A tryptophan on a strand of the target, a bacterial DUF35 domain-containing protein, is the landmark of this site. The starting design, a 75-residue minibinder, pairs its first strand with that strand and lays its first helix across the neighboring surface. All structures and outcomes here are computed predictions, and none comes from an experiment.

Target sequence: MALIERILHAGDARAWHGTIRLEGVYTAGVAGERWLRGLQAGKIYGTRCPRCRYTYVPARRFCERCLGGLDEGAWVEVGPQGTLLSWTRVYLAPDGSRLAHPRTLGLIRLDGADALFIHDLLDDGTPWAVGIRVEAVFRPAPERVGSLRDLQGFRPIR

Starting binder, and the initial lead: GNDDEEEKLYAAMRLAQELAERLRARGINVPLDELAQAFLRLLSEFEPEDDLDVNYTVFQYGDGSVEIVISARKR

Here is the predicted structure of the unmutated complex.
Amino acid sequence: MALIERILHAGDARAWHGTIRLEGVYTAGVAGERWLRGLQAGKIYGTRCPRCRYTYVPARRFCERCLGGLDEGAWVEVGPQGTLLSWTRVYLAPDGSRLAHPRTLGLIRLDGADALFIHDLLDDGTPWAVGIRVEAVFRPAPERVGSLRDLQGFRPIR
Amino acid sequence: GNDDEEEKLYAAMRLAQELAERLRARGINVPLDELAQAFLRLLSEFEPEDDLDVNYTVFQYGDGSVEIVISARKR
Repeated sequence: MALIERILHAGDARAWHGTIRLEGVYTAGVAGERWLRGLQAGKIYGTRCPRCRYTYVPARRFCERCLGGLDEGAWVEVGPQGTLLSWTRVYLAPDGSRLAHPRTLGLIRLDGADALFIHDLLDDGTPWAVGIRVEAVFRPAPERVGSLRDLQGFRPIR
Repeated sequence: GNDDEEEKLYAAMRLAQELAERLRARGINVPLDELAQAFLRLLSEFEPEDDLDVNYTVFQYGDGSVEIVISARKR
């Protein structure tokens, strides 16, 4: 359990509760594997709900808005260009250790997608700003192995 | 590279984005990097393939301060 911020005031707090379900769909199993093979082919796939037209990225098998399944016909290519909506620096590794160098993560709206896509921003000296156009940078095709790092990150479009 | 570490990083950022949006709908603004770091620490306890229910409780105090408690349970 982790605490982001704690300030205690006797008798005056209002509280509300919620849950976010985190599914391992794109971190394990066949669905994640197919999406990663897309990256190996230099493509980013999403899934578009046929009812509400909301396009998820990475690809999902379920539409949370319509509560229905998304099958093979829902898969669509998105990007590889997009618009930077936000960015932040991350100073800790997933194991809680301090990174030697902070990483910059972007929240990117890929062309053709509605859900935000999160990935590294590749520093080329350009100051980051909301609204800049970015493009995906992949490993050279012969070096791709079907992993997340086949997509290296995003850089500004010049 | 190690996809497990990358997947946890991106999952932490996704959770941070989702919570930030829910907080913003209630007029609460918490820096995204603070949420991301908290979720990175939380996810260090789990495997990338785990299905999790990530629970949060938000305490809003009369002086405008906010306390957020997060936890996760493997399904």

## Design 1: D3->G, L23->G, F59->Q

Let's talk about D3->G, L23->G and F59->Q. Together they are predicted to hurt binding badly. In the current lead, binder loop residue D3 rests against target S147 and L148, helix 1 residue L23 meets the target's tryptophan, W16, and strand 1 residue F59 covers target A15. The variant cannot be placed reliably on the target. Glycine removes packing and tends to weaken helices, but no single mutation can take the blame.

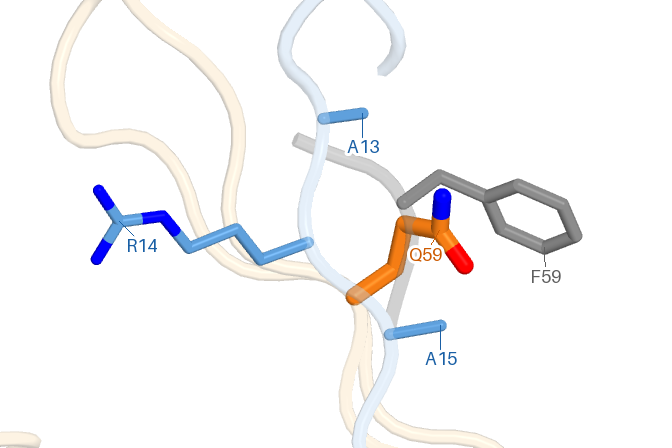
Binder F59->Q near target A13, R14 and A15, with the old side chain gray, the new one orange and target residues blue. Only one of the repeated predictions is pictured each time, with dashes for its possible hydrogen bonds; the discussion ignores those that don't recur across predictions.

## Design 2: D3->H

Applied alone, D3->H is predicted to be very detrimental to binding. Besides packing, the binder's aspartate hydrogen-bonds to the backbone of target L148, and with histidine no dependable binding mode emerges. A small carboxylate probably suits that backbone better than a bulky ring does.

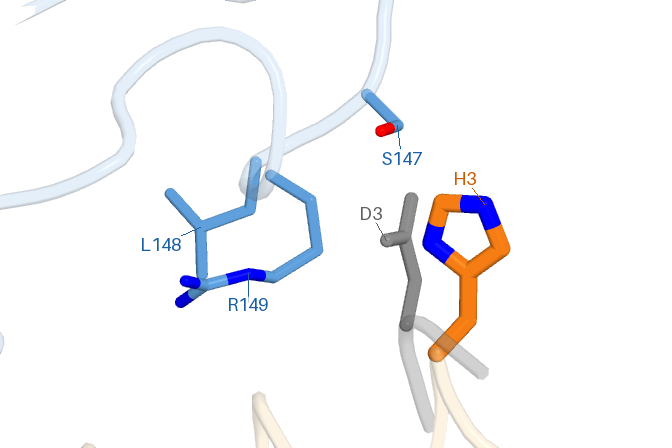
Binder D3->H beside target S147, L148 and R149.

## Design 3: D3->F, A11->I, L35->Y

The binder bearing D3->F, A11->I and L35->Y falls far short of the current lead in prediction. Its placement is too uncertain to read contacts from. Phenylalanine cannot supply the aspartate's side-chain hydrogen bond. The other mutations add bulk where binder A11 (helix 1) meets target L22 and binder L35 (helix 2) meets target I4, so crowding may contribute.

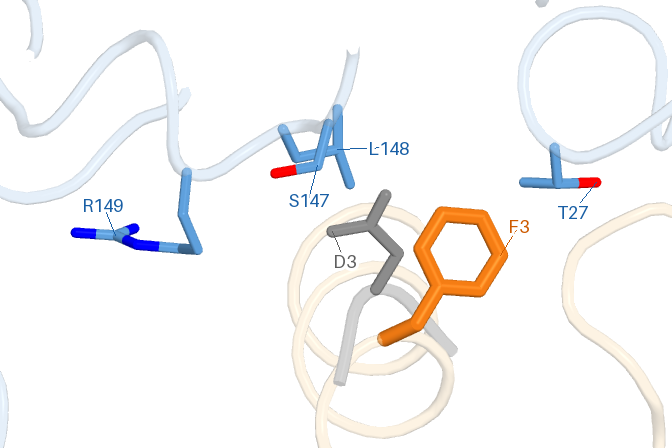
Binder D3->F, overlaid on the earlier design's pose, near target T27, S147, L148 and R149.

## Design 4: E6->R, L9->A, E67->A

Now a look at E6->R, L9->A and E67->A. Predicted call: sharply reduced binding. On binder helix 1, E6 forms salt bridges with target R103 and R149, while L9 nestles against target V90, R103 and L105. Binder E67, on strand 2, touches target E5 and R6. The variant yields no trustworthy complex. Putting arginine among arginines and shrinking a hydrophobic contact are both plausible causes.

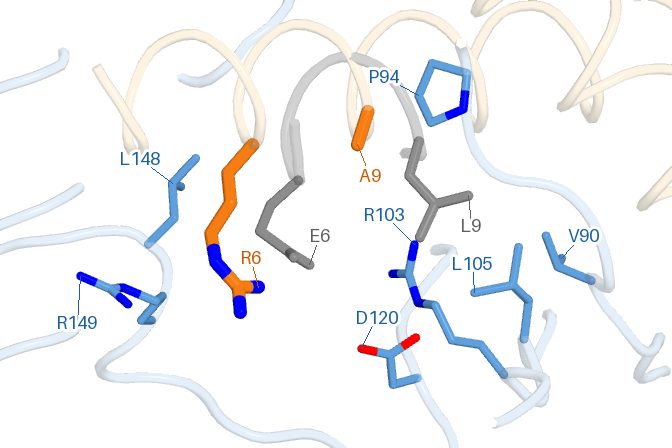
Binder E6->R and L9->A among target V90, R103, L105, D120 and R149.

## Design 5: R14->V

Let's take R14->V. It is expected to hurt binding severely. Binder R14, on helix 1, lies against target I118, and the valine version finds no convincing fit. Valine may be too short to replace that packing, and its branching is unfavorable in a helix.

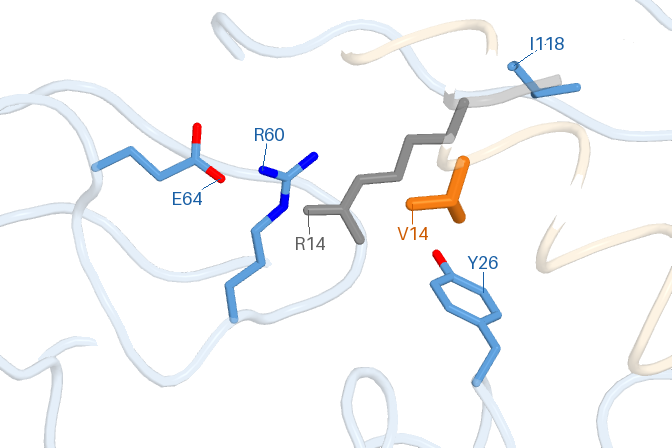
Binder R14->V with target Y26, R60, E64 and I118.

## Design 6: Y10->F, E34->V, Q60->E

Applied together, Y10->F, E34->V and Q60->E are predicted to be detrimental to binding. On binder helix 1, F10 still packs against target I118 and H119 but loses the tyrosine's hydrogen bonds to target D120 and R149. Binder E6 also stops packing against that arginine.

Binder position 34, on helix 2, gives up only a glancing contact with target I4. On strand 1, E60 keeps the glutamine's hydrogen bonds to target W16 and the backbone of target R14. The missing hydroxyl is my main suspect, though it is not isolated.

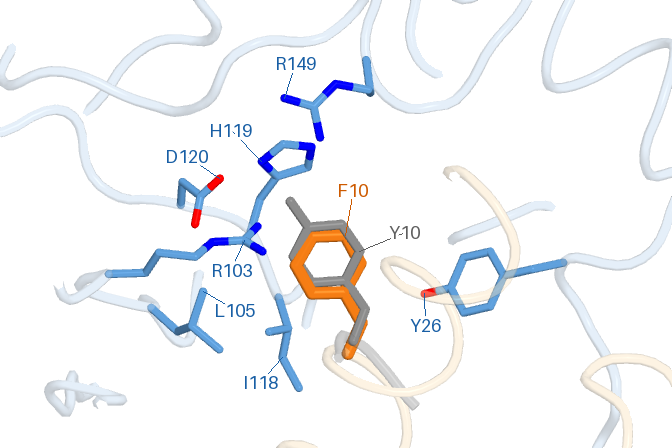
Binder Y10->F near target I118, H119, D120 and R149.

## Design 7: R14->D, R22->M, V58->Q

With R14->D, R22->M and V58->Q, the binder is predicted to underperform the current lead by a wide margin. In the lead, binder R14 contacts target I118, binder R22 on the same helix hydrogen-bonds to the backbone of target T19, and binder V58 on strand 1 sits against target W16. The new side chains could disrupt any of these, but the modelled complex is too uncertain to say which.

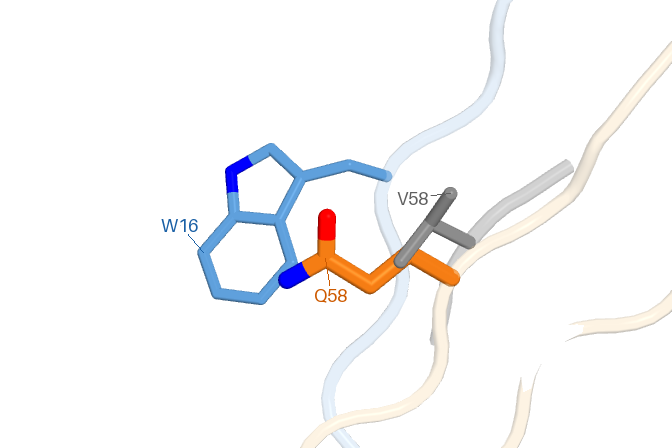
Binder V58->Q beside target W16.

## Design 8: V58->Y

Next, V58->Y alone. Predicted call: reduced binding. Tyrosine keeps the valine's backbone pairing and packing with target W16, but binder L23 and Y56 lose touch with that tryptophan, and binder E6 stops packing against target R149. New contacts from binder Q60 to target W16 and binder Y61 to target A10 apparently don't compensate. The larger ring seems to displace its neighbors.

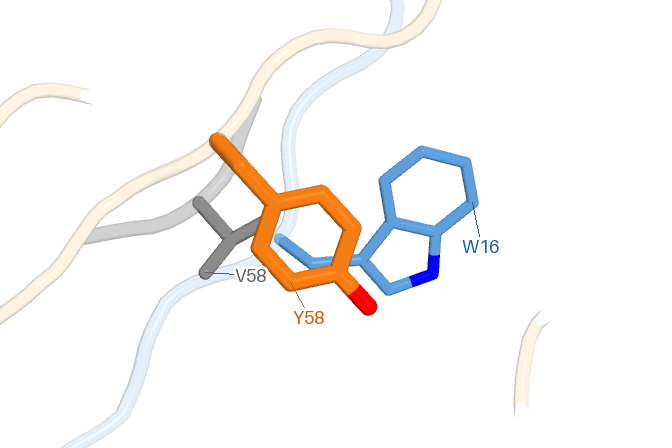
Binder V58->Y next to target W16.

## Design 9: Q17->V, Q60->E, G62->E

Let's talk about Q17->V, Q60->E and G62->E. They are predicted to help binding, and all three carry forward in the new lead. Binder V17, on helix 1, touches target L107 as glutamine did. Binder E60 retains the hydrogen bonds to target R14 and W16, and loop residue E62 has no stable partner, where glycine grazed target D12.

These contacts don't explain the gain. Valine may suit the nonpolar leucine better, and glutamate may complement target R14, although Q60->E also appears in the unsuccessful design 6.

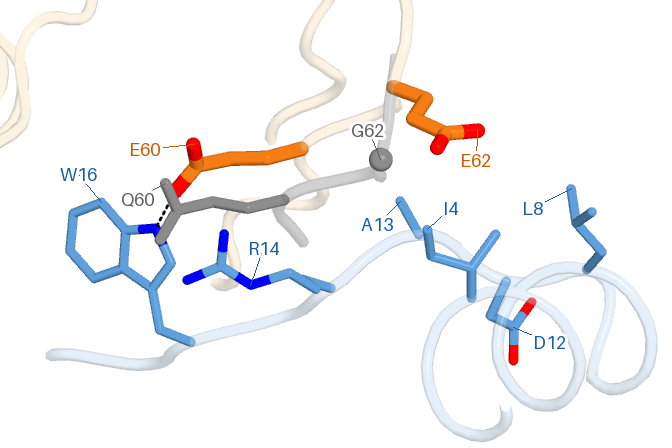
Binder Q60->E and G62->E near target D12, A13, R14 and W16.

## Design 10: L9->E

Applied to the current lead, L9->E is predicted to be highly detrimental to binding. The binder's leucine packs against target V90, R103 and L105, whereas the glutamate variant has no reliable docked arrangement. Despite the arginine, this patch appears to want a hydrophobic partner, and burying a charge there is probably costly.

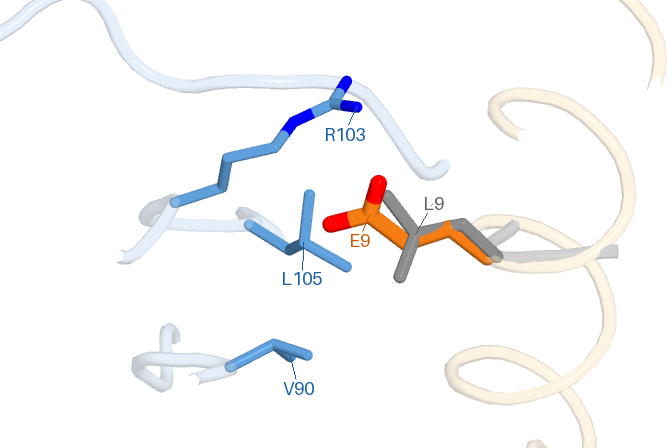
Binder L9->E, superimposed on the earlier design's pose, with target V90, R103 and L105.

## Design 11: Y10->F, R14->Q, F59->E

The binder bearing Y10->F, R14->Q and F59->E does far worse than the current lead in prediction. Binder F10 loses the hydrogen bonds to target D120 and R149, along with the lead's contact with target L105. Binder Q14 only brushes target Y26 and I118, and binder E59 scarcely reaches target A15. The whole binder shifts, pulling D3 off target L148 and L9 off target V90, while V17 picks up target I118 and E67 target R6. Weakening several anchors at once may let it slide.

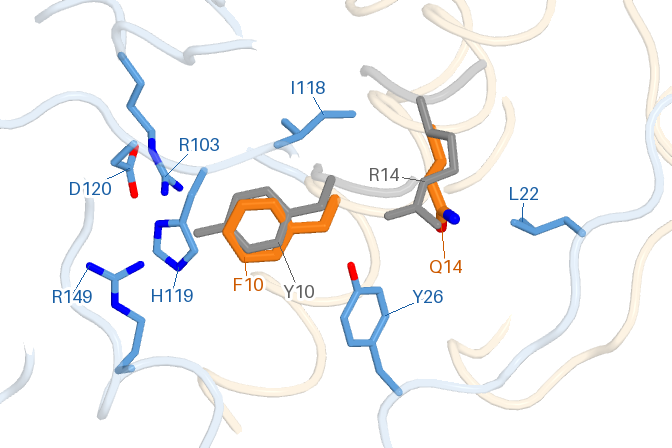
Binder Y10->F and R14->Q with target Y26, I118, H119, D120 and R149.

## Design 12: R75->N

On to R75->N. Predicted call: essentially no effect on binding, so the current lead stays. The binder's terminal arginine packs against target R21 and hydrogen-bonds to the backbone of target L22, while asparagine merely skims R21. Relief of arginine-arginine repulsion may offset the lost contacts, or this end may matter little.

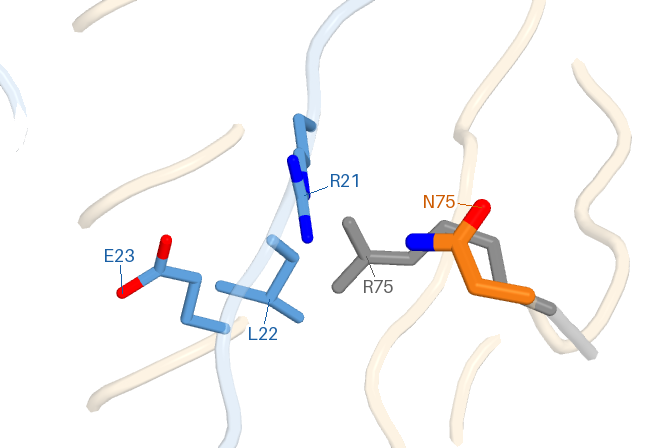
Binder R75->N beside target R21, L22 and E23.

## Design 13: Y10->R, L19->F, L52->A

Let's consider Y10->R, L19->F and L52->A. In the model, they hurt binding. Binder R10 forms a salt bridge with target D120 and hydrogen bonds to target H119 and the I118 backbone, but it leaves target L105 and approaches the positive target R103. Binder position 19, on helix 1, hardly contacts target I20 either way.

On strand 1, binder A52 keeps its backbone bond to target L22 but loses the packing, and binder V54 stops packing against target I20. Repulsion and lost nonpolar contact may outweigh the gains, which also include binder R22 against target I20 and a backbone bond from binder E62 to target D12.

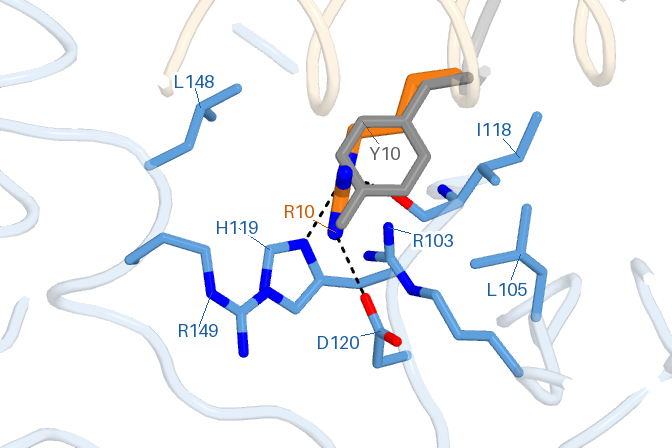
Binder Y10->R among target R103, L105, I118, H119 and D120.

## Design 14: L9->A, L40->A, E62->G

Applied together, L9->A, L40->A and E62->G are predicted to be very damaging to binding. The alanines shorten the binder leucines facing the target's V90/L105 patch and, from helix 2, target P94. E62->G reverts a residue with no lasting contact. Lost hydrophobic packing seems the likelier cause, but there is no credible complex to inspect.

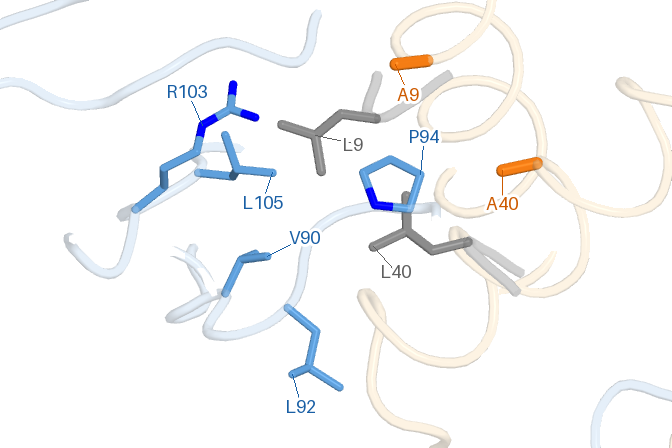
Binder L9->A and L40->A near target V90, L92, P94, R103 and L105.

## Design 15: D3->E, L9->N, V58->M

The binder carrying D3->E, L9->N and V58->M is predicted to trail the current lead badly. Its position on the target is unresolved. Glutamate keeps the charge but changes the reach toward target L148, asparagine brings polarity to target V90 and L105, and methionine adds length beside target W16. Any of these could be responsible.

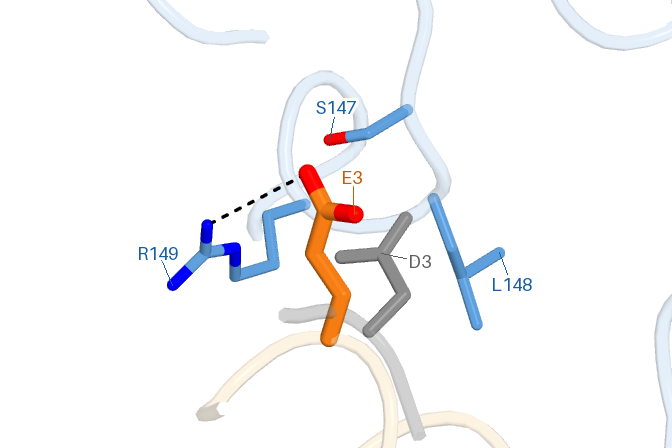
Binder D3->E with target S147, L148 and R149.

## Design 16: L15->M

Now for L15->M. Predicted call: reduced binding. Either side chain on binder helix 1 packs against target I20 and L22, so the local contacts offer no explanation. Elsewhere, binder E6 loses its salt bridge to target R149, binder E7 leaves target L148 and binder Y56 leaves target T19, while binder L43 gains target L22. Methionine may seat the helix a little differently.

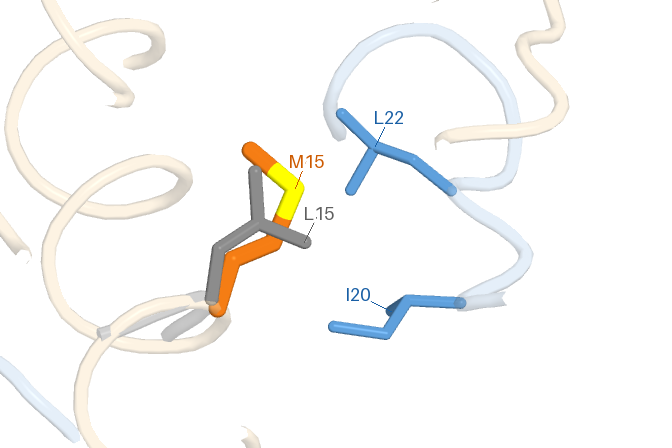
Binder L15->M beside target I20 and L22.

## Design 17: M13->F

Let's talk about M13->F. It is predicted to help binding and joins the current lead. On binder helix 1, phenylalanine keeps methionine's contacts with target T88, L105 and I118 and extends to target W87, G106 and L107. Binder L40 also gains target A93. A broad, rigid ring probably covers this face of the target's sheet better than a thin, flexible chain.

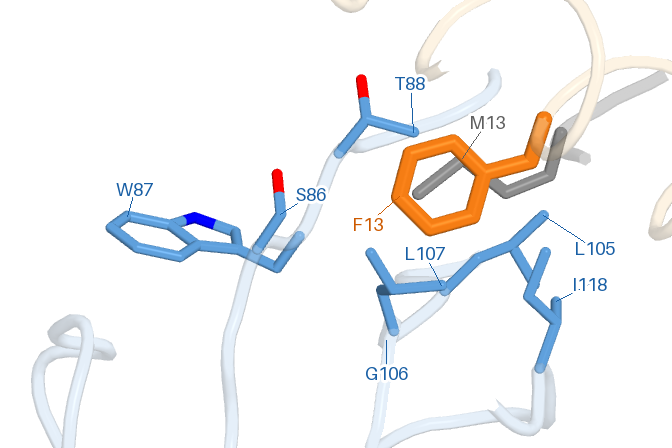
Binder M13->F with target W87, T88, L105, G106, L107 and I118.

## Design 18: L52->R

Applied to this binder, L52->R is predicted to be detrimental to binding. The backbone bond from binder strand 1 to target L22 survives, but the side-chain packing goes. Binder A11 also loses target L22, and binder K8 loses target P94. As with the alanine in design 13, strand pairing alone seems a poor substitute for pairing plus hydrophobic contact.

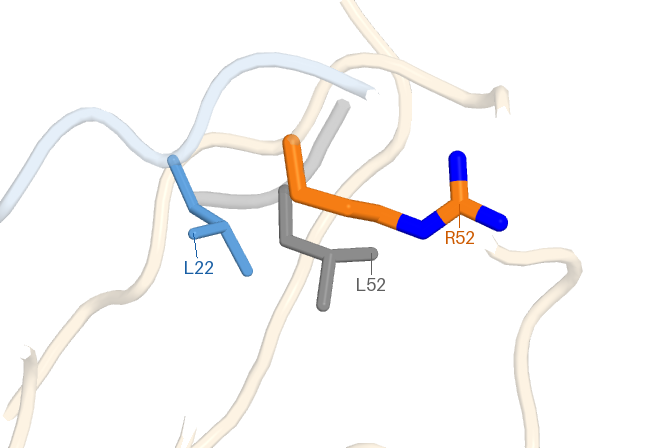
Binder L52->R next to target L22.

## What the target wants

The best overall is design 17, which carries M13->F, Q17->V, Q60->E and G62->E. It is predicted to bind far better than the starting binder, with a confidently modelled interface.

Final binder: GNDDEEEKLYAAFRLAVELAERLRARGINVPLDELAQAFLRLLSEFEPEDDLDVNYTVFEYEDGSVEIVISARKR

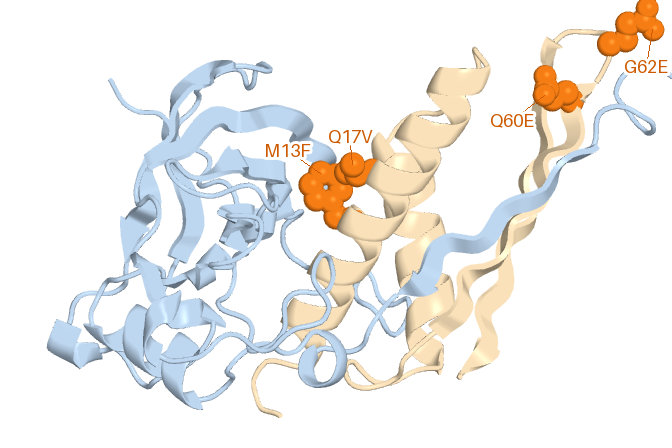
The final complex, with the target pale blue, the binder pale orange and side chains that differ from the start as orange spheres.

The predictions favor a first helix that presents a hydrophobic face to the target's strands. That means binder L9 against target V90 and L105, an aromatic ring at binder position 13 reaching target W87, L107 and I118, and leucine over methionine at binder position 15. Single mutations also support keeping binder D3 at the backbone of target L148 and the long binder R14 over target I118. Support for the binder's Y10 hydroxyl, acidic E6 and the V17/E60/E62 set comes only from combined mutations, so it is less certain.

Along binder strand 1, the favored arrangement combines backbone pairing with well-fitted nonpolar side chains: L52 against target L22 and compact V58 against target W16. The binder's terminal position 75 tolerates asparagine. The predictions argue against charge at binder positions 9 and 52, bulky rings at 3 and 58, and a short side chain at 14.